# Changing a minibinder against TsaE

The target is the tRNA threonylcarbamoyladenosine biosynthesis protein TsaE from Flexistipes.

Target sequence: MNYTETTKDINELAEIIEKHKDKLLDNIVLLNGALGAGKTTFVKKFAEAVCSNYTVSSPTFTIMQKYETAANPIYHFDLYRIESIDELEMTGFFEYIDYPGTIFIEWAEKFDIGSFLDNFITISIKQLEDGKRKYVLEVIGGDISVKC

Starting binder: SEELEETLEELIEHFFKKIEEFEELAERIANGDYSEETIEEAERVYRLIIKLFKIIKKVEEKLEELQ

Structure prediction before any mutation:
């Protein structure tokens, strides 16, 4: 299933996240888009929508961030600087992929991460020329919406 | 695709590297290192080996579908 959303500002992004939150929650989300398209901002706004108070830790410096919430955690991987499967393992990717929580992965296409997974969501973010942003959400596989 | 084949090759190489690491941990345990840390690491590496094997199978199936 595909969903297309266009926003002019950060408030409209919060509305889109609230609309789709239950699909994203406790699932693996691959974030596609050019550098600066708004991938990291999406993760932060999602965290705000799920929990008003959270703490962030980063055991691997800027590569993986863990958002501690009152519910399941949110994990955010940025694979921009990762160049091998060995380095991918060092981020904790293979351990965290099966953990409860929502997992956002930027630059996942570098390793064909979608080919590792049965069920995931892709969010493609494009900044349009008029300053708006286009978000295309695609649900892959049959078992995404389970929140238990 | 050509990129997916390269990814598969790297996954397989990494899988065998982890098997080698597991064998070293198993040898340490056999030689009397029963520390909680060594046993936990052996379990972690074993679980990783299983995950890599499943991923490798999934990627192989996807490559077969592309033929």
């Amino acid at each position: 299933m595909n969903y297309t959303e266009t926003t002019k500002d950060i408030n409209e992004l919060a509305e889109i996240i609230e609309k789709h939150k239950d699909k994203l929650l406790d699932n693996i989300v691959l974030l596609n888009g050019a550098l600066g398209a708004g991938k990291t901002t999406f993760v932060k706004k999602f965290a705000e929508a799920v929990c008003s108070n959270y703490t962030v830790s980063s055991p691997t410096f800027t590569i993986m961030q863990k958002y501690e919430t009152a519910a399941n955690p949110i994990y955010h991987f940025d694979l921009y600087r990762i160049e091998s499967i060995d380095e991918l393992e060092m981020t904790g990717f293979f351990e965290y992929i099966d953990y409860p929580g929502t997992i956002f992965i930027e630059w996942a296409e570098k390793f064909d991460i979608g080919s590792f997974l049965d069920n995931f969501i892709t969010i493609s973010i494009k900044q349009l020329e008029d300053g708006k942003r286009k978000y295309v959400l695609e649900v892959i596989g049959g078992d995404i919406s389970v929140k238990c | 695709s050509e990129e997916l084949e390269e990814t598969l090759e790297e996954l397989i190489e990494h899988f065998f590297k982890k098997i080698e690491e597991f064998e070293e941990l198993a040898e340490r345990i056999a030689n009397g290192d029963y520390s909680e840390e060594t046993i936990e690491e052996a379990e972690r590496v074993y679980r990783l080996i299983i995950k890599l094997f499943k991923i490798i199978k999934k990627v192989e199936e996807k490559l077969e579908e592309l033929q």

All structures and binding outcomes here come from computation rather than experiment.

## Trial 1: L4A/E10R/L11Q

On the binder's first helix, L4 touches target D112, E10 hydrogen-bonds to target I85's backbone, and L11 lies against target I85 and F116. The model suggests that L4A/E10R/L11Q lowers affinity. The binder shifts, A4 loses contact, R10 only grazes the target, and Q11 keeps target I85 but not F116. A polar amide probably suits that hydrophobic patch poorly.

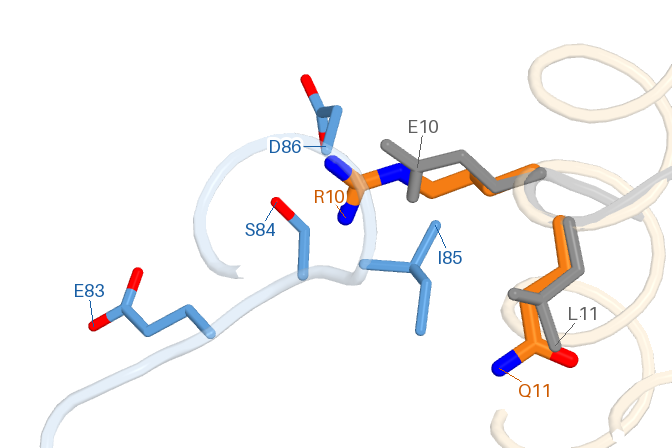
L11Q and E10R near target E83 to D86, with the old binder laid onto the new pose, old side chains gray, new ones orange and target residues blue. Each close-up shows one of several predicted models, with close polar atoms joined by dashes; the discussion ignores those that don't recur across predictions.

## Trial 2: L4D/E10R/K17Y/V59S

Besides L4 and E10, this changes K17, salt-bridged to target D86, and V59, resting on target S115 and F116. Checked in silico, it looks like a large downgrade. No reliable pose emerges, though an aspartate near target D112 might be repelled.

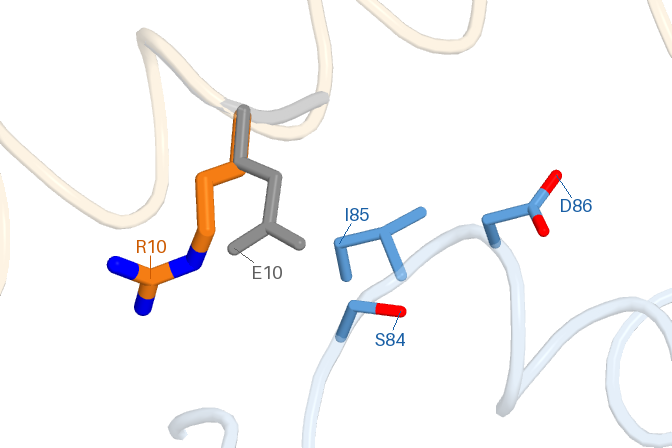
E10R, overlaid on the earlier pose, near target S84, I85 and D86.

## Trial 3: L4V/L11G/R44Q/L52P

L4 and L11 change alongside the second helix's R44 and L52, which touch target E95 and F94 respectively. The computed binding call is a large loss, with the binder's placement uncertain. Glycine and proline both tend to destabilize helices, which may compound the removal of hydrophobic contacts.

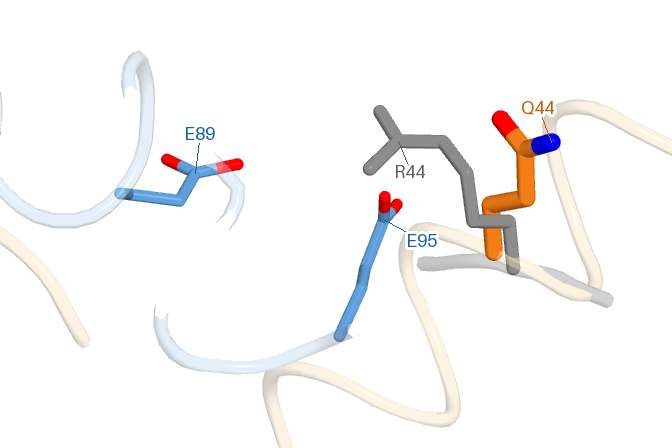
R44Q, overlaid on the earlier pose, near target E89 and E95.

## Trial 4: L4N/K18Y/K58Q

L4 sits against target D112, while K18 and K58 pair with target E89 and D118. I'd call this a heavy loser for predicted binding. The model finds no convincing arrangement, so contacts cannot explain the result.

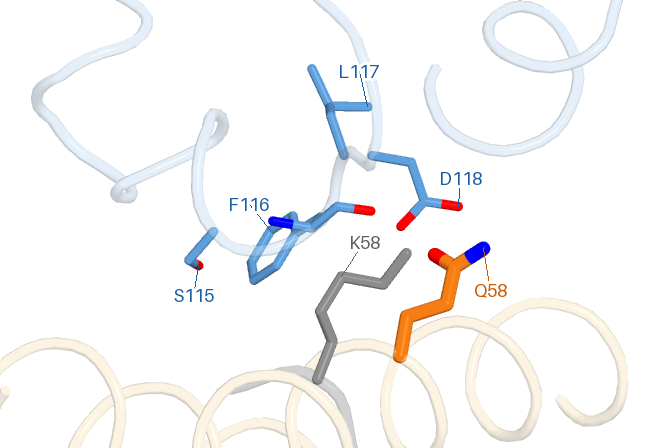
K58Q beside target S115 to D118.

## Trial 5: K18Y/R44Q/V59L

K18 meets target E89, R44 target E95, and V59 target S115 and F116. If these changes are applied, binding is predicted to fall sharply. Without a dependable pose, the cause stays open.

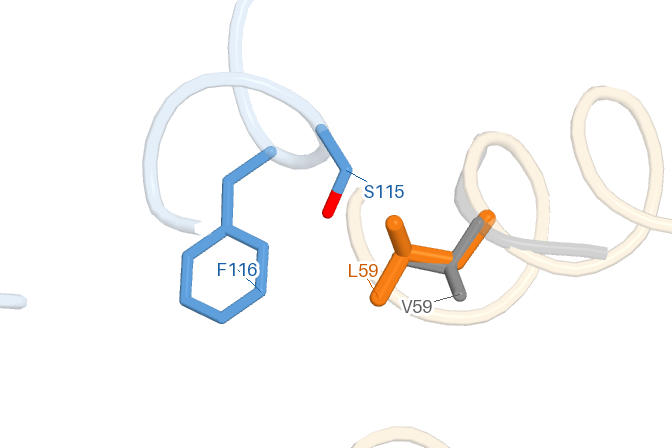
V59L, overlaid on the earlier pose, near target S115 and F116.

## Trial 6: E3M/T7V/E10Q

E3 lies near the like-charged target D112. T7 hydrogen-bonds to that aspartate and touches target F116, while E10 contacts target S84 and I85. The model suggests that E3M/T7V/E10Q raises affinity, and it replaces the starting design as the incumbent.

M3 now packs against target D112, V7 meets target F111 and F116, and Q10 keeps the hydrogen bond to target I85's backbone. Shedding negative charge near an acidic surface probably helps, as may swapping threonine's hydroxyl for a methyl beside aromatic rings.

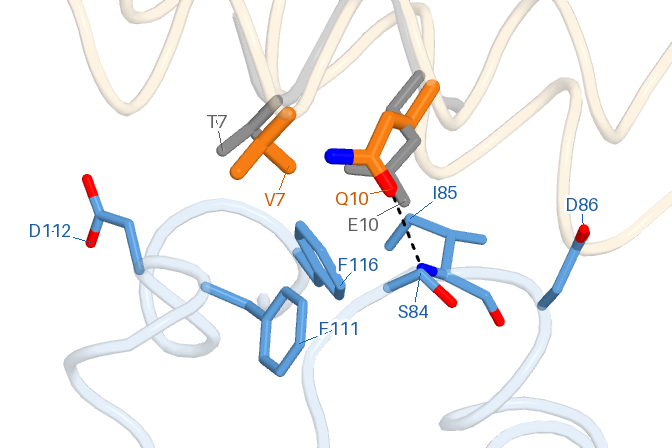
T7V and E10Q with target S84, I85, F111, D112 and F116.

## Trial 7: L48A/V59E/K62S

L48 touches target E89 and F94, V59 target S115 and F116, and K62 target S115. In silico, this looks like a severe downgrade from the incumbent. The pose is unresolved, but trimming a leucine and placing charge beside a phenylalanine could both cost hydrophobic packing.

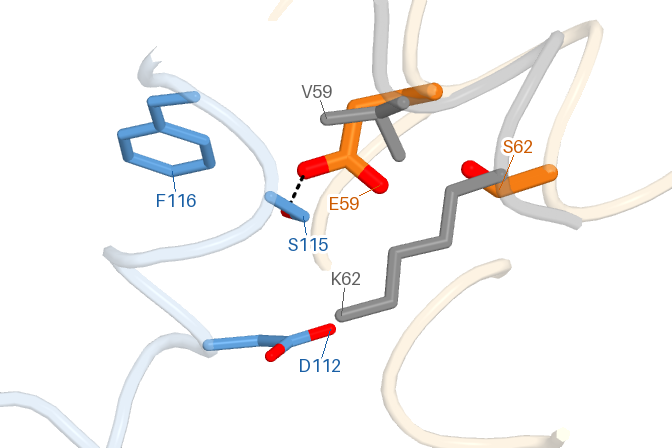
V59E and K62S near target D112, S115 and F116.

## Trial 8: K18R/K51D/K58V/K62R

K18, K51 and K58 form salt bridges with target E89, D98 and D118, and K62 touches target S115. The predicted call is a large loss. No trustworthy complex results; one plausible problem is that D51 would face target D98 with a like charge.

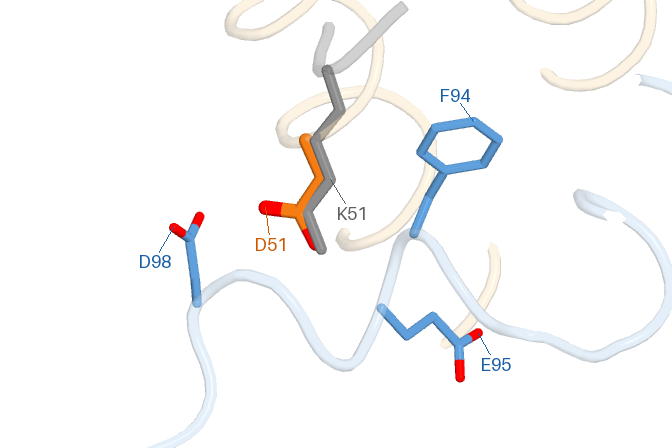
K51D near target F94, E95 and D98.

## Trial 9: M3K/K18E/K58R

M3 rests on target D112, and the lysines pair with target E89 and D118. I'd call this roughly neutral for modelled binding, so the incumbent stays. K3 hydrogen-bonds to target E109's backbone, and R58 keeps its salt bridge while bonding to target F116's backbone. These additions may offset E18's repulsion from target E89.

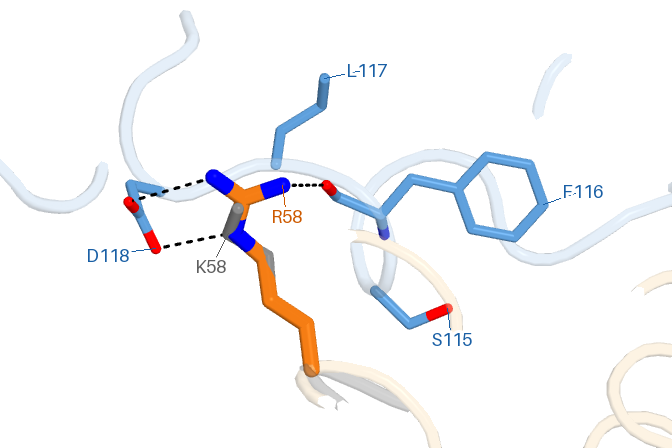
K58R beside target S115 to D118.

## Trial 10: L11M/K18E/R44Q

L11 covers target I85 and F116, while K18 and R44 both pair with target E89 in the incumbent. With these changes, binding is expected to drop steeply, and no clear pose remains. K18E was tolerated in different company, so L11M or losing both positive partners of target E89 may matter.

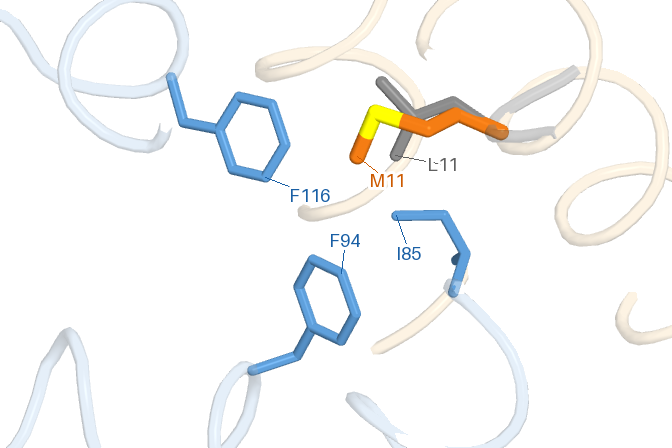
L11M, overlaid on the earlier pose, near target I85, F94 and F116.

## Trial 11: Q10Y/H14R/K58F/V59L

Q10 and H14 hydrogen-bond around target I85, D86 and E89, while K58 and V59 span target S115 to D118. The model suggests much lower affinity. It cannot place the binder reliably, so crowding by larger side chains is only a guess.

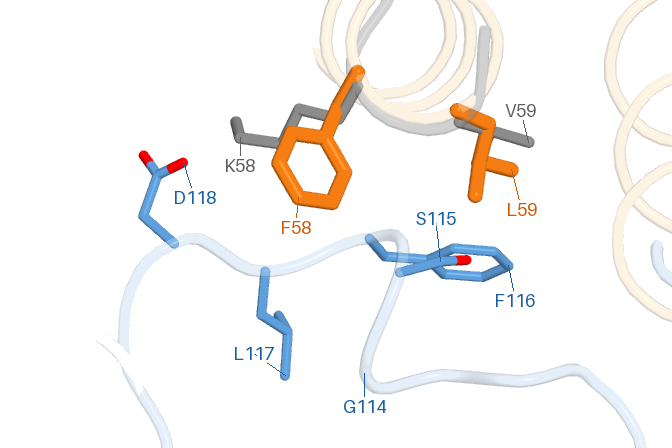
K58F and V59L, overlaid on the earlier pose, near target G114 to D118.

## Trial 12: L4T/K17Y/I55A/K62R

L4 and K62 both touch target S115, K17 pairs with target D86, and I55 covers target F94 and F116. Checked computationally, this looks like a major downgrade. T4 hydrogen-bonds to target D112, but Y17 has no stable partner, and A55 and R62 merely brush the surface. Alanine is probably too short to cover both rings.

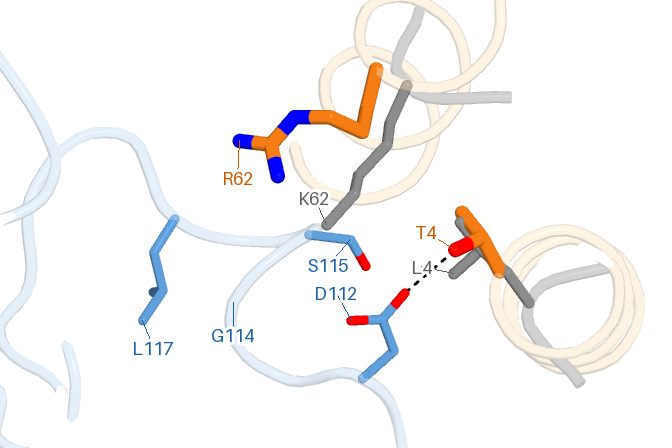
K62R and L4T near target D112, G114, S115 and L117.

## Trial 13: H14V/K51V/L52I/I55W

H14 hydrogen-bonds to target D86 and E89, K51 pairs with target D98, and L52 and I55 share target F94. The modelled call is a loss. V14 keeps histidine's packing partners, and V51 and I52 touch target F94. W55 spreads to target F93, I113 and L117, while binder L11 loses target F116. The bulky tryptophan may gain contacts at a neighbour's expense.

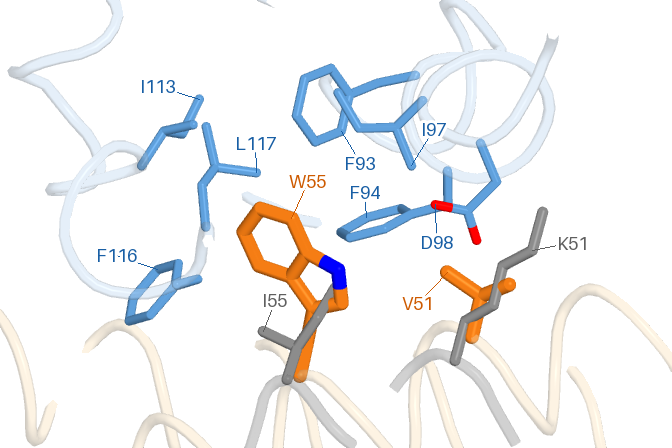
I55W and K51V among target F93, F94, I97, I113, F116 and L117.

## Trial 14: R44H/L52H/I55K

R44 pairs with target E89, L52 touches target F94, and I55 meets target F94 and F116. I'd call this a big loser for computed binding. The binder shifts, H52 and K55 engage target D98, and H44 skims target P100. Polar replacements seem to favor the acid over the aromatic patch.

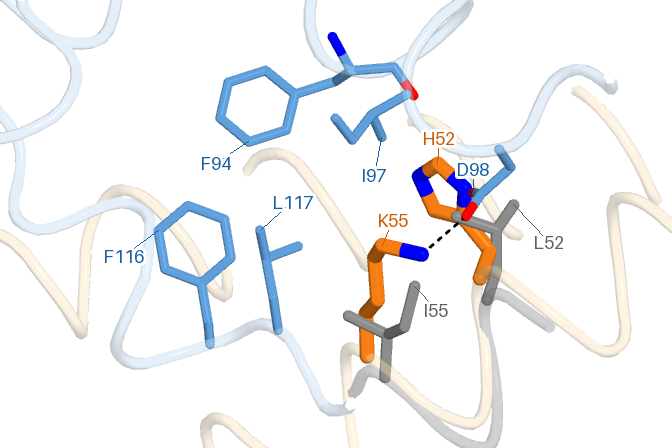
I55K and L52H near target F94, I97, D98 and L117, with the old binder laid onto the new pose.

## Trial 15: M3Y/L4H/K17Y

M3 and L4 lie against target D112, and K17 pairs with target D86. If these changes are made, predicted binding goes down. Y3 hydrogen-bonds to the backbone of target E109 to F111, and H4 to target D112, but Y17 finds no lasting contact. The new bonds apparently fail to repay the lost leucine and salt bridge.

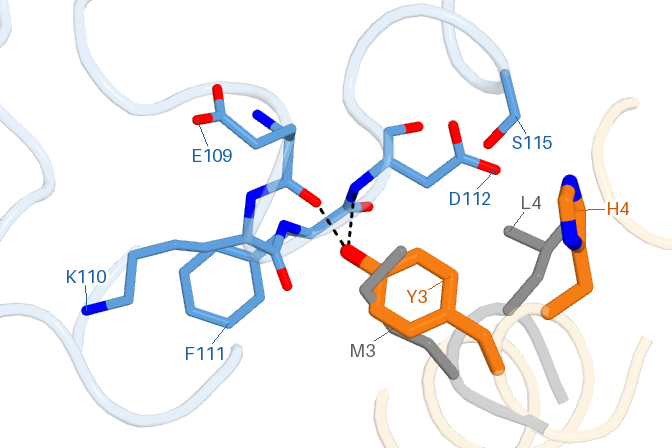
M3Y and L4H near target E109 to D112 and S115.

## Trial 16: H14V/K51T/I55V/K58N

H14 bonds to target D86 and E89, K51 and K58 pair with target D98 and D118, and I55 covers target F94 and F116. The model suggests far higher affinity, making this the incumbent.

V14 packs against target I85, D86 and E89, and T51 against target F94 and I97. V55 retains both rings, and N58 hydrogen-bonds to target D118 and the target backbone at F116. Smaller side chains may let the helices sit closer. No single change earns the credit, and H14V also appeared in a losing combination.

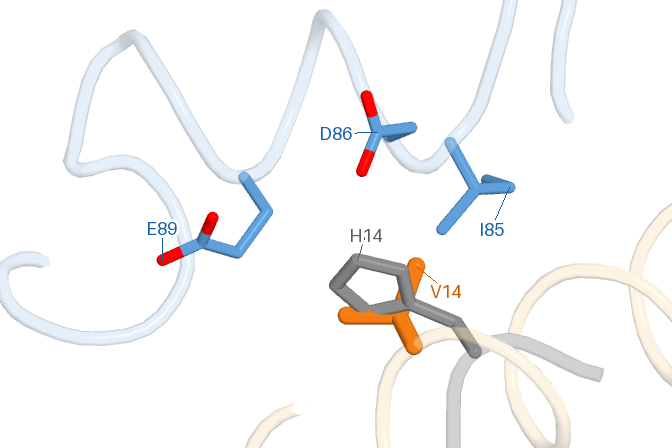
H14V beside target I85, D86 and E89.

## Trial 17: L4S/L11S/K17N/R44Y

L4 touches target D112 and S115, and L11 now meets target I85, F94 and F116. K17 and R44 pair with target D86 and E95. In silico, this looks like a steep downgrade. S4 and Y44 hydrogen-bond to target D112 and E95, but N17 disengages and S11 scarcely reaches target I85. Uncovering the hydrophobic patch is a likely cost.

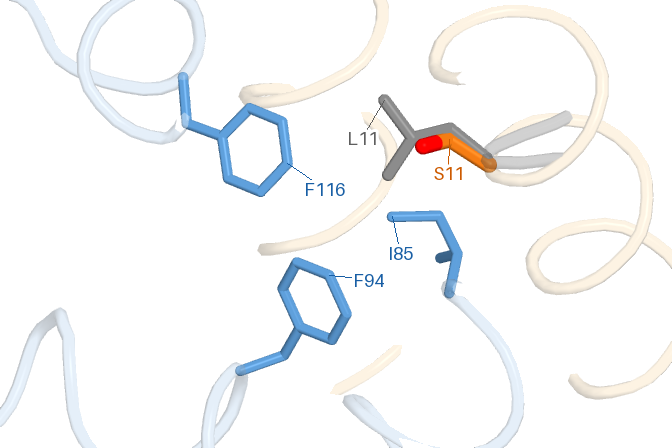
L11S near target I85, F94 and F116.

## Trial 18: L4R/L48M/L52F/K62L

L4 and K62 touch target S115, while L48 and L52 share target F94. The predicted binding call is a loss. R4 gains a salt bridge with target D112, F52 adds target E89, and L62 keeps its partner. M48 trades target F94 for E95, which may loosen the packing around that ring.

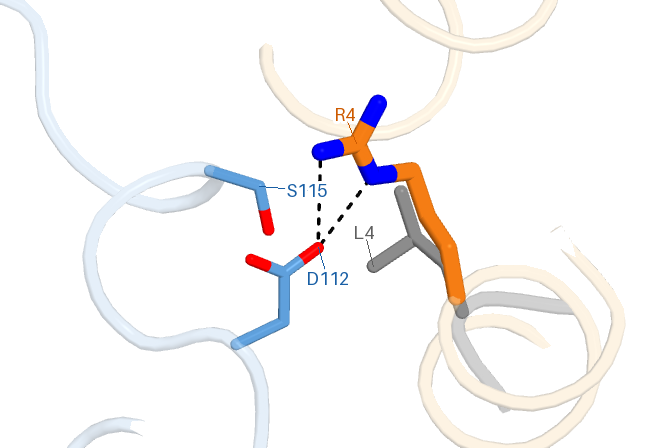
L4R near target D112 and S115.

## What TsaE wants from a binder

The best design comes from trial 16 and carries E3M/T7V/E10Q/H14V/K51T/I55V/K58N. It is predicted to bind far better than the start.

Final binder: SEMLEEVLEQLIEVFFKKIEEFEELAERIANGDYSEETIEEAERVYRLIITLFKVIKNVEEKLEELQ

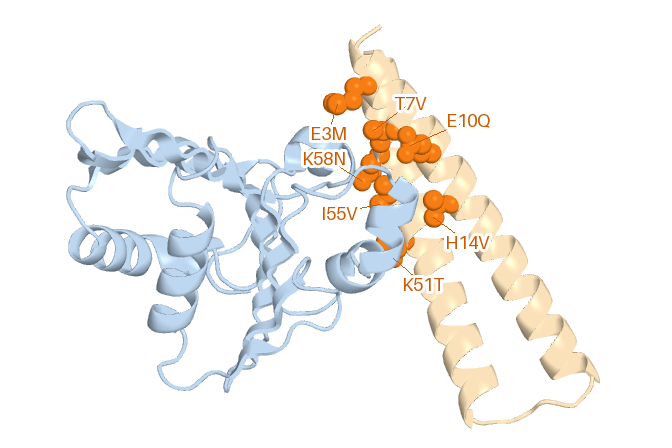
The final complex, with the target pale blue, the binder pale orange and side chains that differ from the start as orange spheres.

The predictions favor aliphatic side chains over target I85, F94, F111 and F116: leucine at binder positions 11, 48 and 52, and valine at 7, 14, 55 and 59. Nearby, they favor threonine at 51, neutral amides at 10 and 58 that bond to the target's backbone, and M3 and L4 against target D112. Around this core, binder K17, K18, R44 and K54 supply positive partners for target D86, E89, E95 and D118.

Because changes always came in groups, each preference is an inference. Together, the predictions argue against adding negative charge near the target's acids, giving up the K17 salt bridge, or putting polar, tiny, bulky or helix-breaking residues in place of the core leucines and valines.